Biochemist: The target is the 32 kDa subunit of replication protein A from Dermatophagoides farinae, possibly just one domain of it. Where does the minibinder sit?

Target: MAVSDSDGDKITMANQISSARNIVHVSCSQIARLTNKDNGLVMFRQRIHSIIAIGVVQNIQEFVNRNIYTIDDYTGSSIEVHLYKNDVEDDIDFPIPDVFKTNYLEVIGMARVIDNKSFIVAFRIRVIKNPNEIPTHFLNVIQQSLLLEKRMKVTLKTKDQRKQIAW

Starting binder: MKVDLDATLSEVEEREERAAATGDVDEAIELIDQIAKRLSRAIEEVDDPEVRQSLEKSLAVLVRALREFVEEKAAQ

The predicted pose of the binder on its target:
Amino acid sequence: MAVSDSDGDKITMANQISSARNIVHVSCSQIARLTNKDNGLVMFRQRIHSIIAIGVVQNIQEFVNRNIYTIDDYTGSSIEVHLYKNDVEDDIDFPIPDVFKTNYLEVIGMARVIDNKSFIVAFRIRVIKNPNEIPTHFLNVIQQSLLLEKRMKVTLKTKDQRKQIAW
Amino acid sequence: MKVDLDATLSEVEEREERAAATGDVDEAIELIDQIAKRLSRAIEEVDDPEVRQSLEKSLAVLVRALREFVEEKAAQ
């Protein structure tokens, strides 16, 4: 990812457009508000394919075919993370780590809604070792949400033909 | 009014590194407070109140994490 001041807005817009599969930082509360009709995470009328979430492990349930981790990032909701062991064991570069309660867990996956319950289906999990990653994540959550809102407002103005700004 | 978040992220990282090197937290805390105010203003302009509230919670978590990190680094 290349960033320069003169091309910042253009590169940011291009990254959102050309990377429809870009990984978006989200909070647990954003996932919790997802509804059944969305068939995935929708923020500011934009569909998000893959997400990163970080939270403190509150509970761990191990089953034969999957693990369920409950994480809380203190934004208002706990979220279940489902990791299906057969899907991830073929990737030897990212083995399933030993996870304990109180660890910070980074989760990359997709948000899902089944029976009005929001959760993450994880592609990959990682135990956070560097605490700098935590504030960096929340900066990204806020930045990405504000950029998605800006993108939505531009789209709605184009659809309205001439969106006036009241003065 | 717009928030330049890329410049803000770069400045936060620079000030955190300087606080870690010097042990002086006052400059970093002032920057964190300035950043929190700028982000809070941007969040207030979000039209959806549920989204606005969610972002306010994320901001609170961010500020707490940054302050704890700066103070922990300075105490080392």

Structural biologist: Mainly along a helical stretch of the target from Pro131 to Glu149, and beside its Ser29, Arg33, Phe44, Tyr74 and Thr75. Every structure and outcome here is a computed prediction, with nothing measured in an assay.

Biochemist: With the starting binder as our reference, what does replacing its Ser54 with Arg do?

Structural biologist: It brings a large predicted loss. Ser54, in the binder's third helix, hydrogen-bonds to target Ser29, whereas the Arg variant cannot be placed reliably. A long, positive side chain may be unwelcome so near target Arg33.

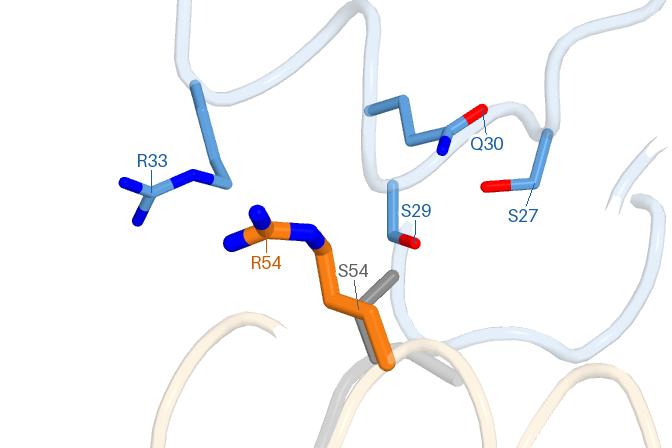
Ser54 to Arg near target Ser29 and Arg33, with the old side chain gray, the new one orange and target residues blue. These views use one predicted model apiece and draw its polar contacts as dashes; some don't hold up in repeat predictions, and the text doesn't count them.

Biochemist: And Leu66 to Phe, further along that helix?

Structural biologist: That ranks lower. Both side chains rest against target Pro135, and binder Val12 even gains contact with target Leu139. The contacts don't explain the loss, though a rigid ring may fit less comfortably.

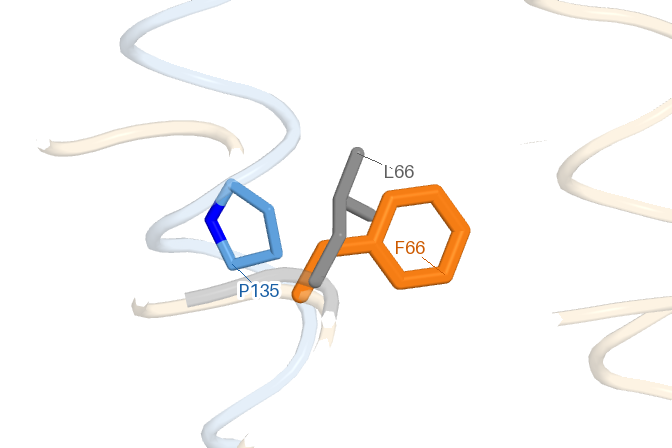
Leu66 to Phe beside target Pro135.

Biochemist: What about Ala42 to Gly, in the second helix?

Structural biologist: A predicted loss. Alanine's methyl group meets target Leu146, which glycine hardly reaches, and nearby hydrophobic contacts rearrange. Glycine probably also weakens the helix.

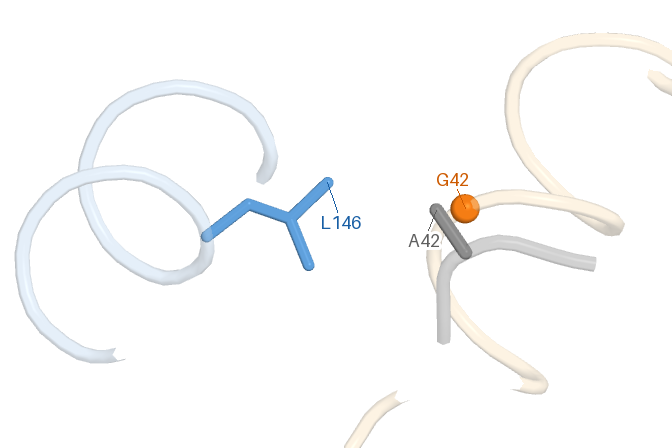
Ala42 to Gly beside target Leu146.

Biochemist: How does Ser58 to Asn, in the third helix, fare?

Structural biologist: It ranks below the reference. Asn keeps serine's contact with target Ile142 and adds a hydrogen bond to target Ser27. Perhaps that bond cannot repay the cost of fitting a larger polar group against a hydrophobic surface.

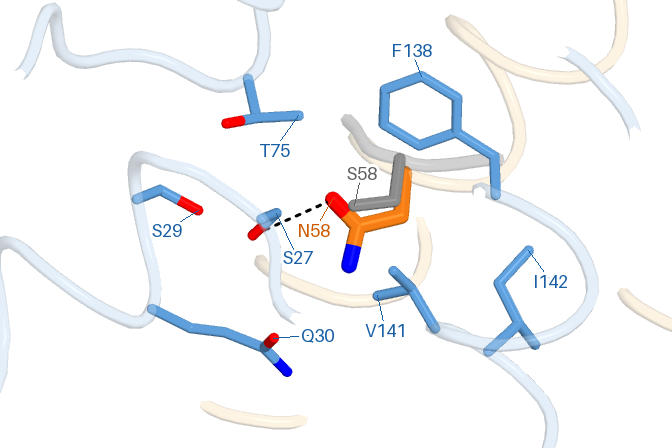
Ser58 to Asn among target Ser27, Phe138 and Ile142.

Biochemist: Suppose we combine Glu45 to Met with Lys57 to Arg?

Structural biologist: The pair gives a predicted loss. In the second helix, Glu45 only grazes target Glu149 and Lys153, while Met45 makes a backbone hydrogen bond to Lys153. Arg57 lies against target Thr75, as the lysine does. Nothing there explains the drop, and neither replacement can be singled out.

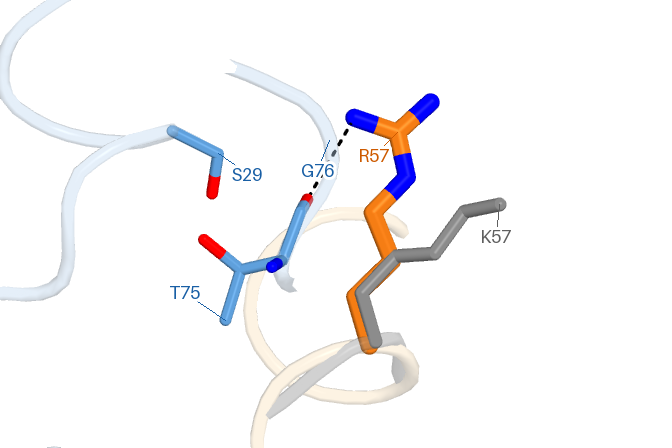
Lys57 to Arg near target Ser29, Thr75 and Gly76.

Biochemist: What happens with Leu39 to Glu, in the second helix?

Structural biologist: A large predicted gain, so this variant becomes the reference. Leu39 touches target Ile142; Glu39 instead lies along target Leu139 and hydrogen-bonds to target Gln143. The position seems to suit a side chain with a nonpolar stem and a polar tip, even though binder Leu62 loses contact with target Phe138.

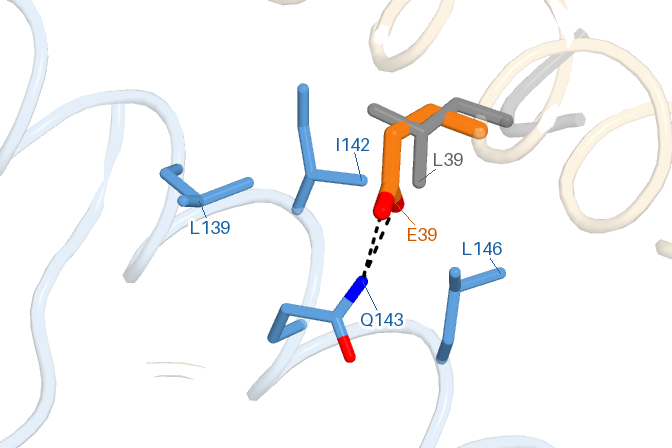
Leu39 to Glu among target Leu139, Ile142, Gln143 and Leu146.

Biochemist: With Glu39 in place, what of Glu16 to Leu, in the first helix?

Structural biologist: The variant ranks lower. Glu16 just brushes target Asn132, and leucine finds no lasting partner. It may simply leave a greasy group exposed to water.

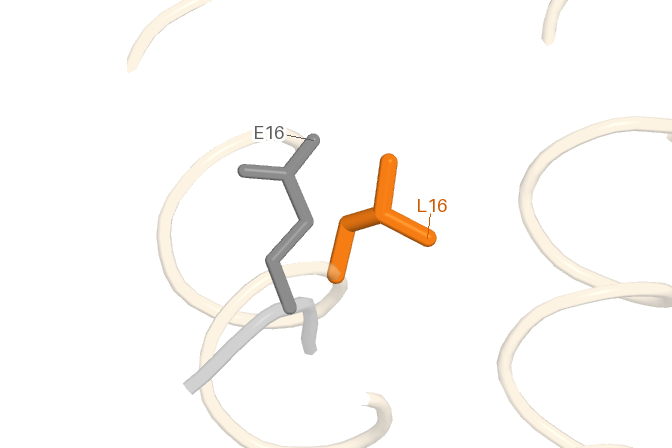
Glu16 to Leu, with the old binder laid onto the new pose and no target residue close enough to draw.

Biochemist: And Glu45 to Ala?

Structural biologist: The ranking is essentially unchanged, so the reference stays. In that reference, Glu45 has a backbone hydrogen bond to target Lys153, while Ala45 only skims Glu149 and Lys153. Neither the bond nor the charge appears essential.

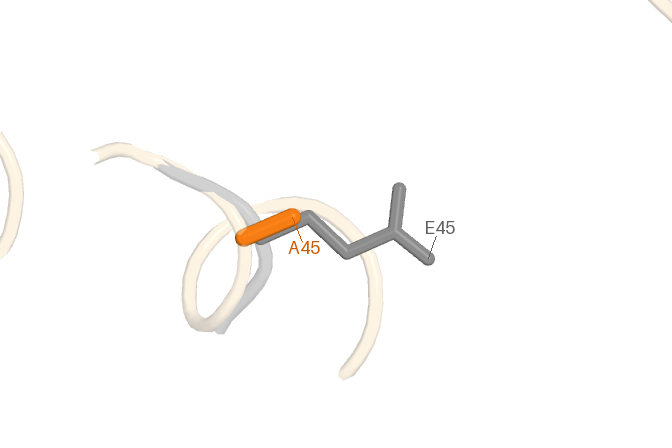
Glu45 to Ala, with no target residue close enough to draw.

Biochemist: How about Glu16 to Asn?

Structural biologist: That is a predicted loss. The faint contact with target Asn132 fades, although binder Glu50 gains a backbone hydrogen bond to target Arg33. Since both Leu and Asn fall short, glutamate may matter for its charge or for interactions within the binder; the interface says little.

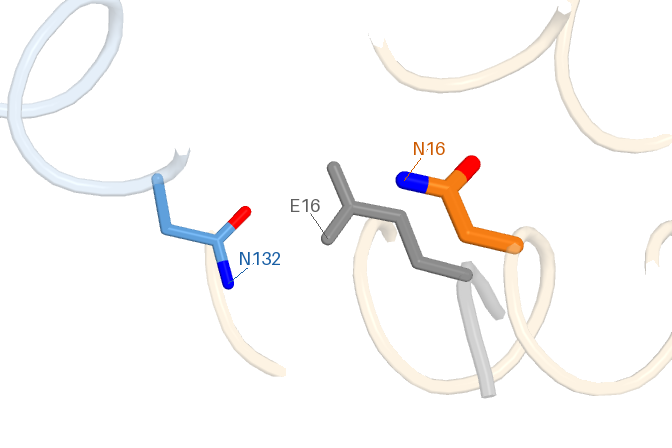
Glu16 to Asn near target Asn132.

Biochemist: What comes of Val46 to Arg together with Ser54 to Asp?

Structural biologist: The pair ranks higher, and both replacements enter the reference. In the loop after the second helix, Val46 merely touches target Glu149; Arg46 forms a salt bridge with it and leans on target Leu146, though it also nears the positive Lys153. Asp54 trades serine's hydrogen bond to target Ser29 for a salt bridge with target Arg33. Complementary charge is a plausible reason, and fits the earlier loss with Arg54, but the credit cannot be divided.

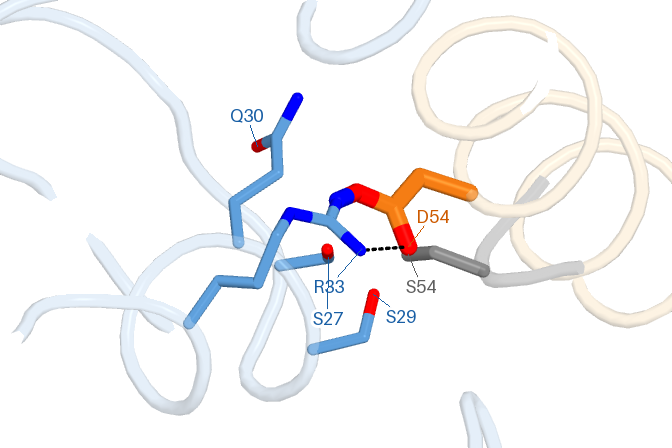
Ser54 to Asp near target Ser29, Gln30 and Arg33.

Biochemist: What does Leu59 to Gln do in the third helix?

Structural biologist: It ranks far lower. Leu59 sits against target Ile142, but glutamine scarcely reaches it, and binder Glu39 loses contact with target Leu139. A polar amide probably disrupts the hydrophobic center of the interface.

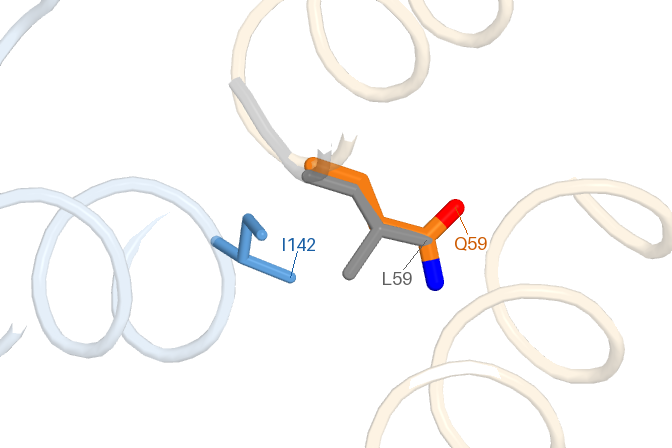
Leu59 to Gln beside target Ile142.

Biochemist: And Leu5 to Val, early in the first helix?

Structural biologist: We get a predicted gain, and Val5 is carried forward. It keeps leucine's contacts with target Leu139 and Gln143 and adds Asn140. Binder Val3, Leu9 and Glu13 also reach target Gln143, Pro135 and Asn132, respectively, suggesting that the shorter side chain lets this helix settle closer. Meanwhile, binder Ser58 leaves target Ile142, and binder Asp47 moves away from both the repelling Glu149 and the attracting Lys153.

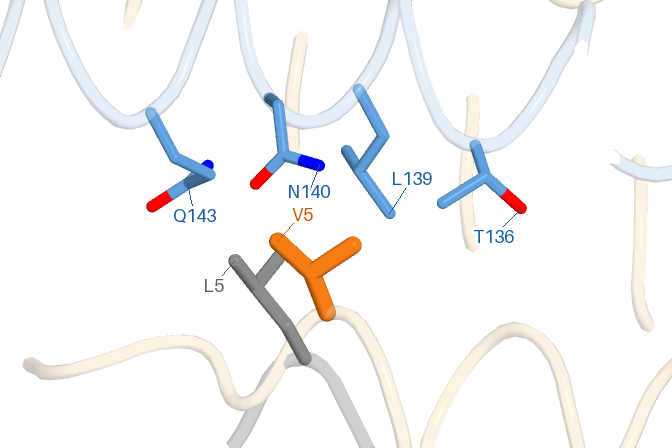
Leu5 to Val near target Leu139, Asn140 and Gln143.

Biochemist: How does Phe69 to Glu, late in the third helix, compare?

Structural biologist: It comes out about level, and is not kept. The ring rests on target Pro131, whereas glutamate only grazes Pro131 and Asn132. This peripheral contact seems dispensable.

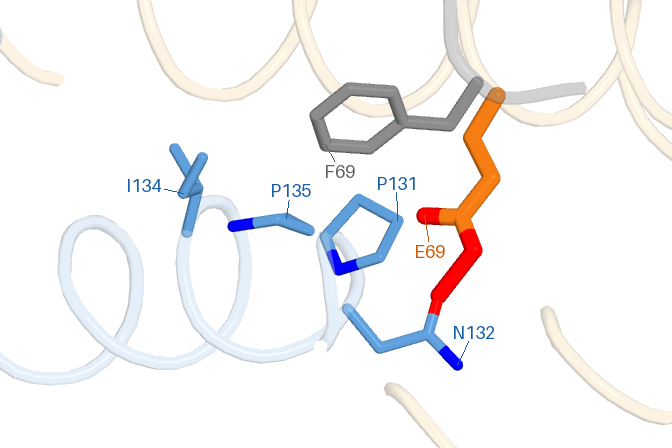
Phe69 to Glu near target Pro131 and Asn132.

Biochemist: What about Glu50 to Asp, at that helix's other end?

Structural biologist: There is no real predicted change, so Glu50 stays. Both acids form a salt bridge with target Arg33, whose flexible side chain can presumably accommodate either length.

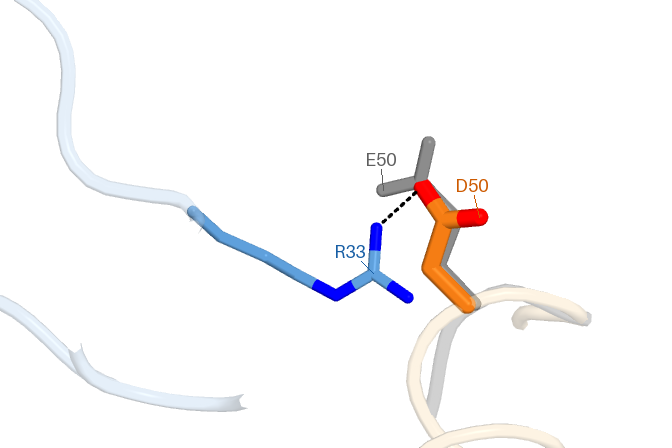
Glu50 to Asp beside target Arg33.

Biochemist: And Glu13 to Gln, in the first helix?

Structural biologist: It ranks alongside the reference without displacing it. Glu13 touches target Asn132, and glutamine makes only a glancing contact, so neither the charge nor the closeness seems to count for much.

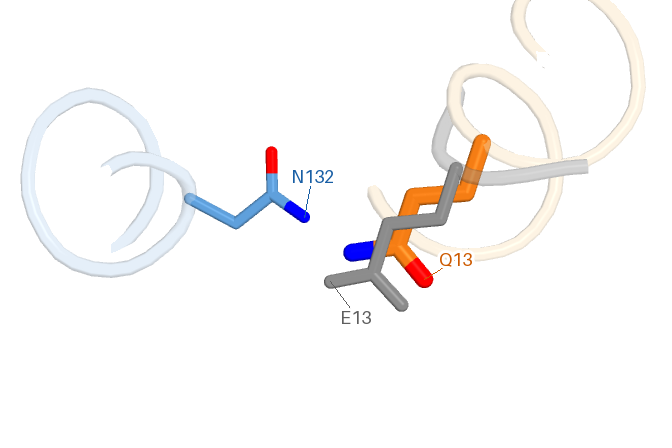
Glu13 to Gln beside target Asn132.

Biochemist: What does Arg38 to Thr do in the second helix?

Structural biologist: The prediction hardly moves, and Arg38 remains. Arginine only brushes target Leu139, and threonine has no consistent contact. Binder Ile43 loses target Ile142 while binder Ser58 regains it, and binder Val3 leaves target Gln143, with little net effect.

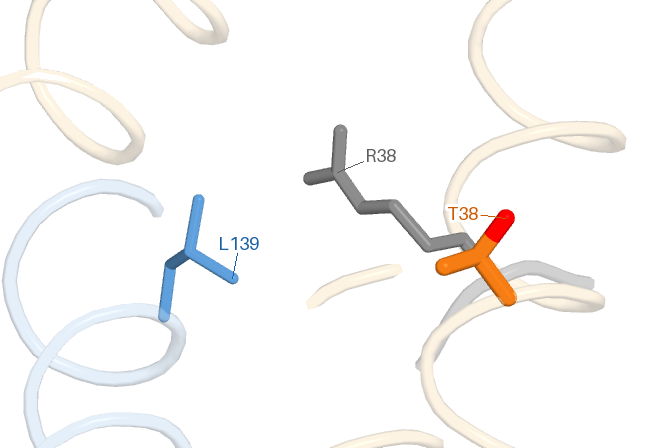
Arg38 to Thr near target Leu139.

Biochemist: Which design is best overall?

Structural biologist: The one carrying Leu5 to Val, Leu39 to Glu, Val46 to Arg and Ser54 to Asp. It ranks far higher than the start, with a confidently predicted interface.

Final binder: MKVDVDATLSEVEEREERAAATGDVDEAIELIDQIAKRESRAIEERDDPEVRQDLEKSLAVLVRALREFVEEKAAQ

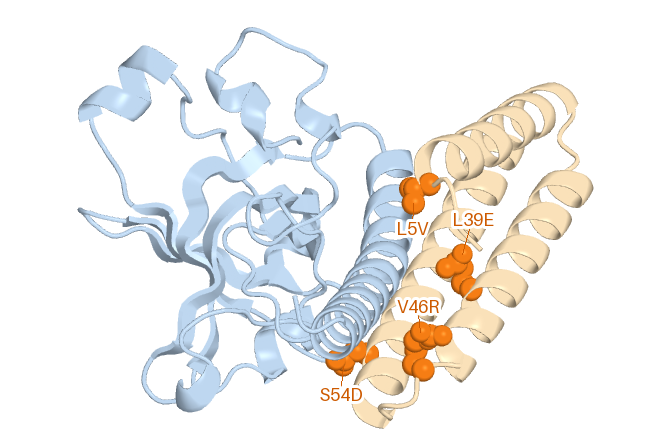
The final complex, with the target pale blue, the binder pale orange and side chains that differ from the start as orange spheres.

Biochemist: So what does this target want from a binder?

Structural biologist: The predictions favor a hydrophobic center with matched polar edges. Binder Leu59 covers target Ile142 alongside Ile43 and Leu55, while Val61, Leu62, Ala65 and Leu66 line the target's Phe138, Leu139 and Pro135. Position 5 prefers compact Val to Leu, and position 39 prefers Glu, which reaches target Gln143. At the edges, the best design sets acids at 50 and 54 against target Arg33, and Arg46 against target Glu149, although Arg46 and Asp54 are only assessed together.

Binder positions 13, 38, 45 and 69 each tolerate a replacement. The predictions argue against Arg at 54 and Gln at 59 most strongly, and also against Gly at 42, extra bulk like Asn at 58 or Phe at 66, and exchanging Glu16 for Leu or Asn.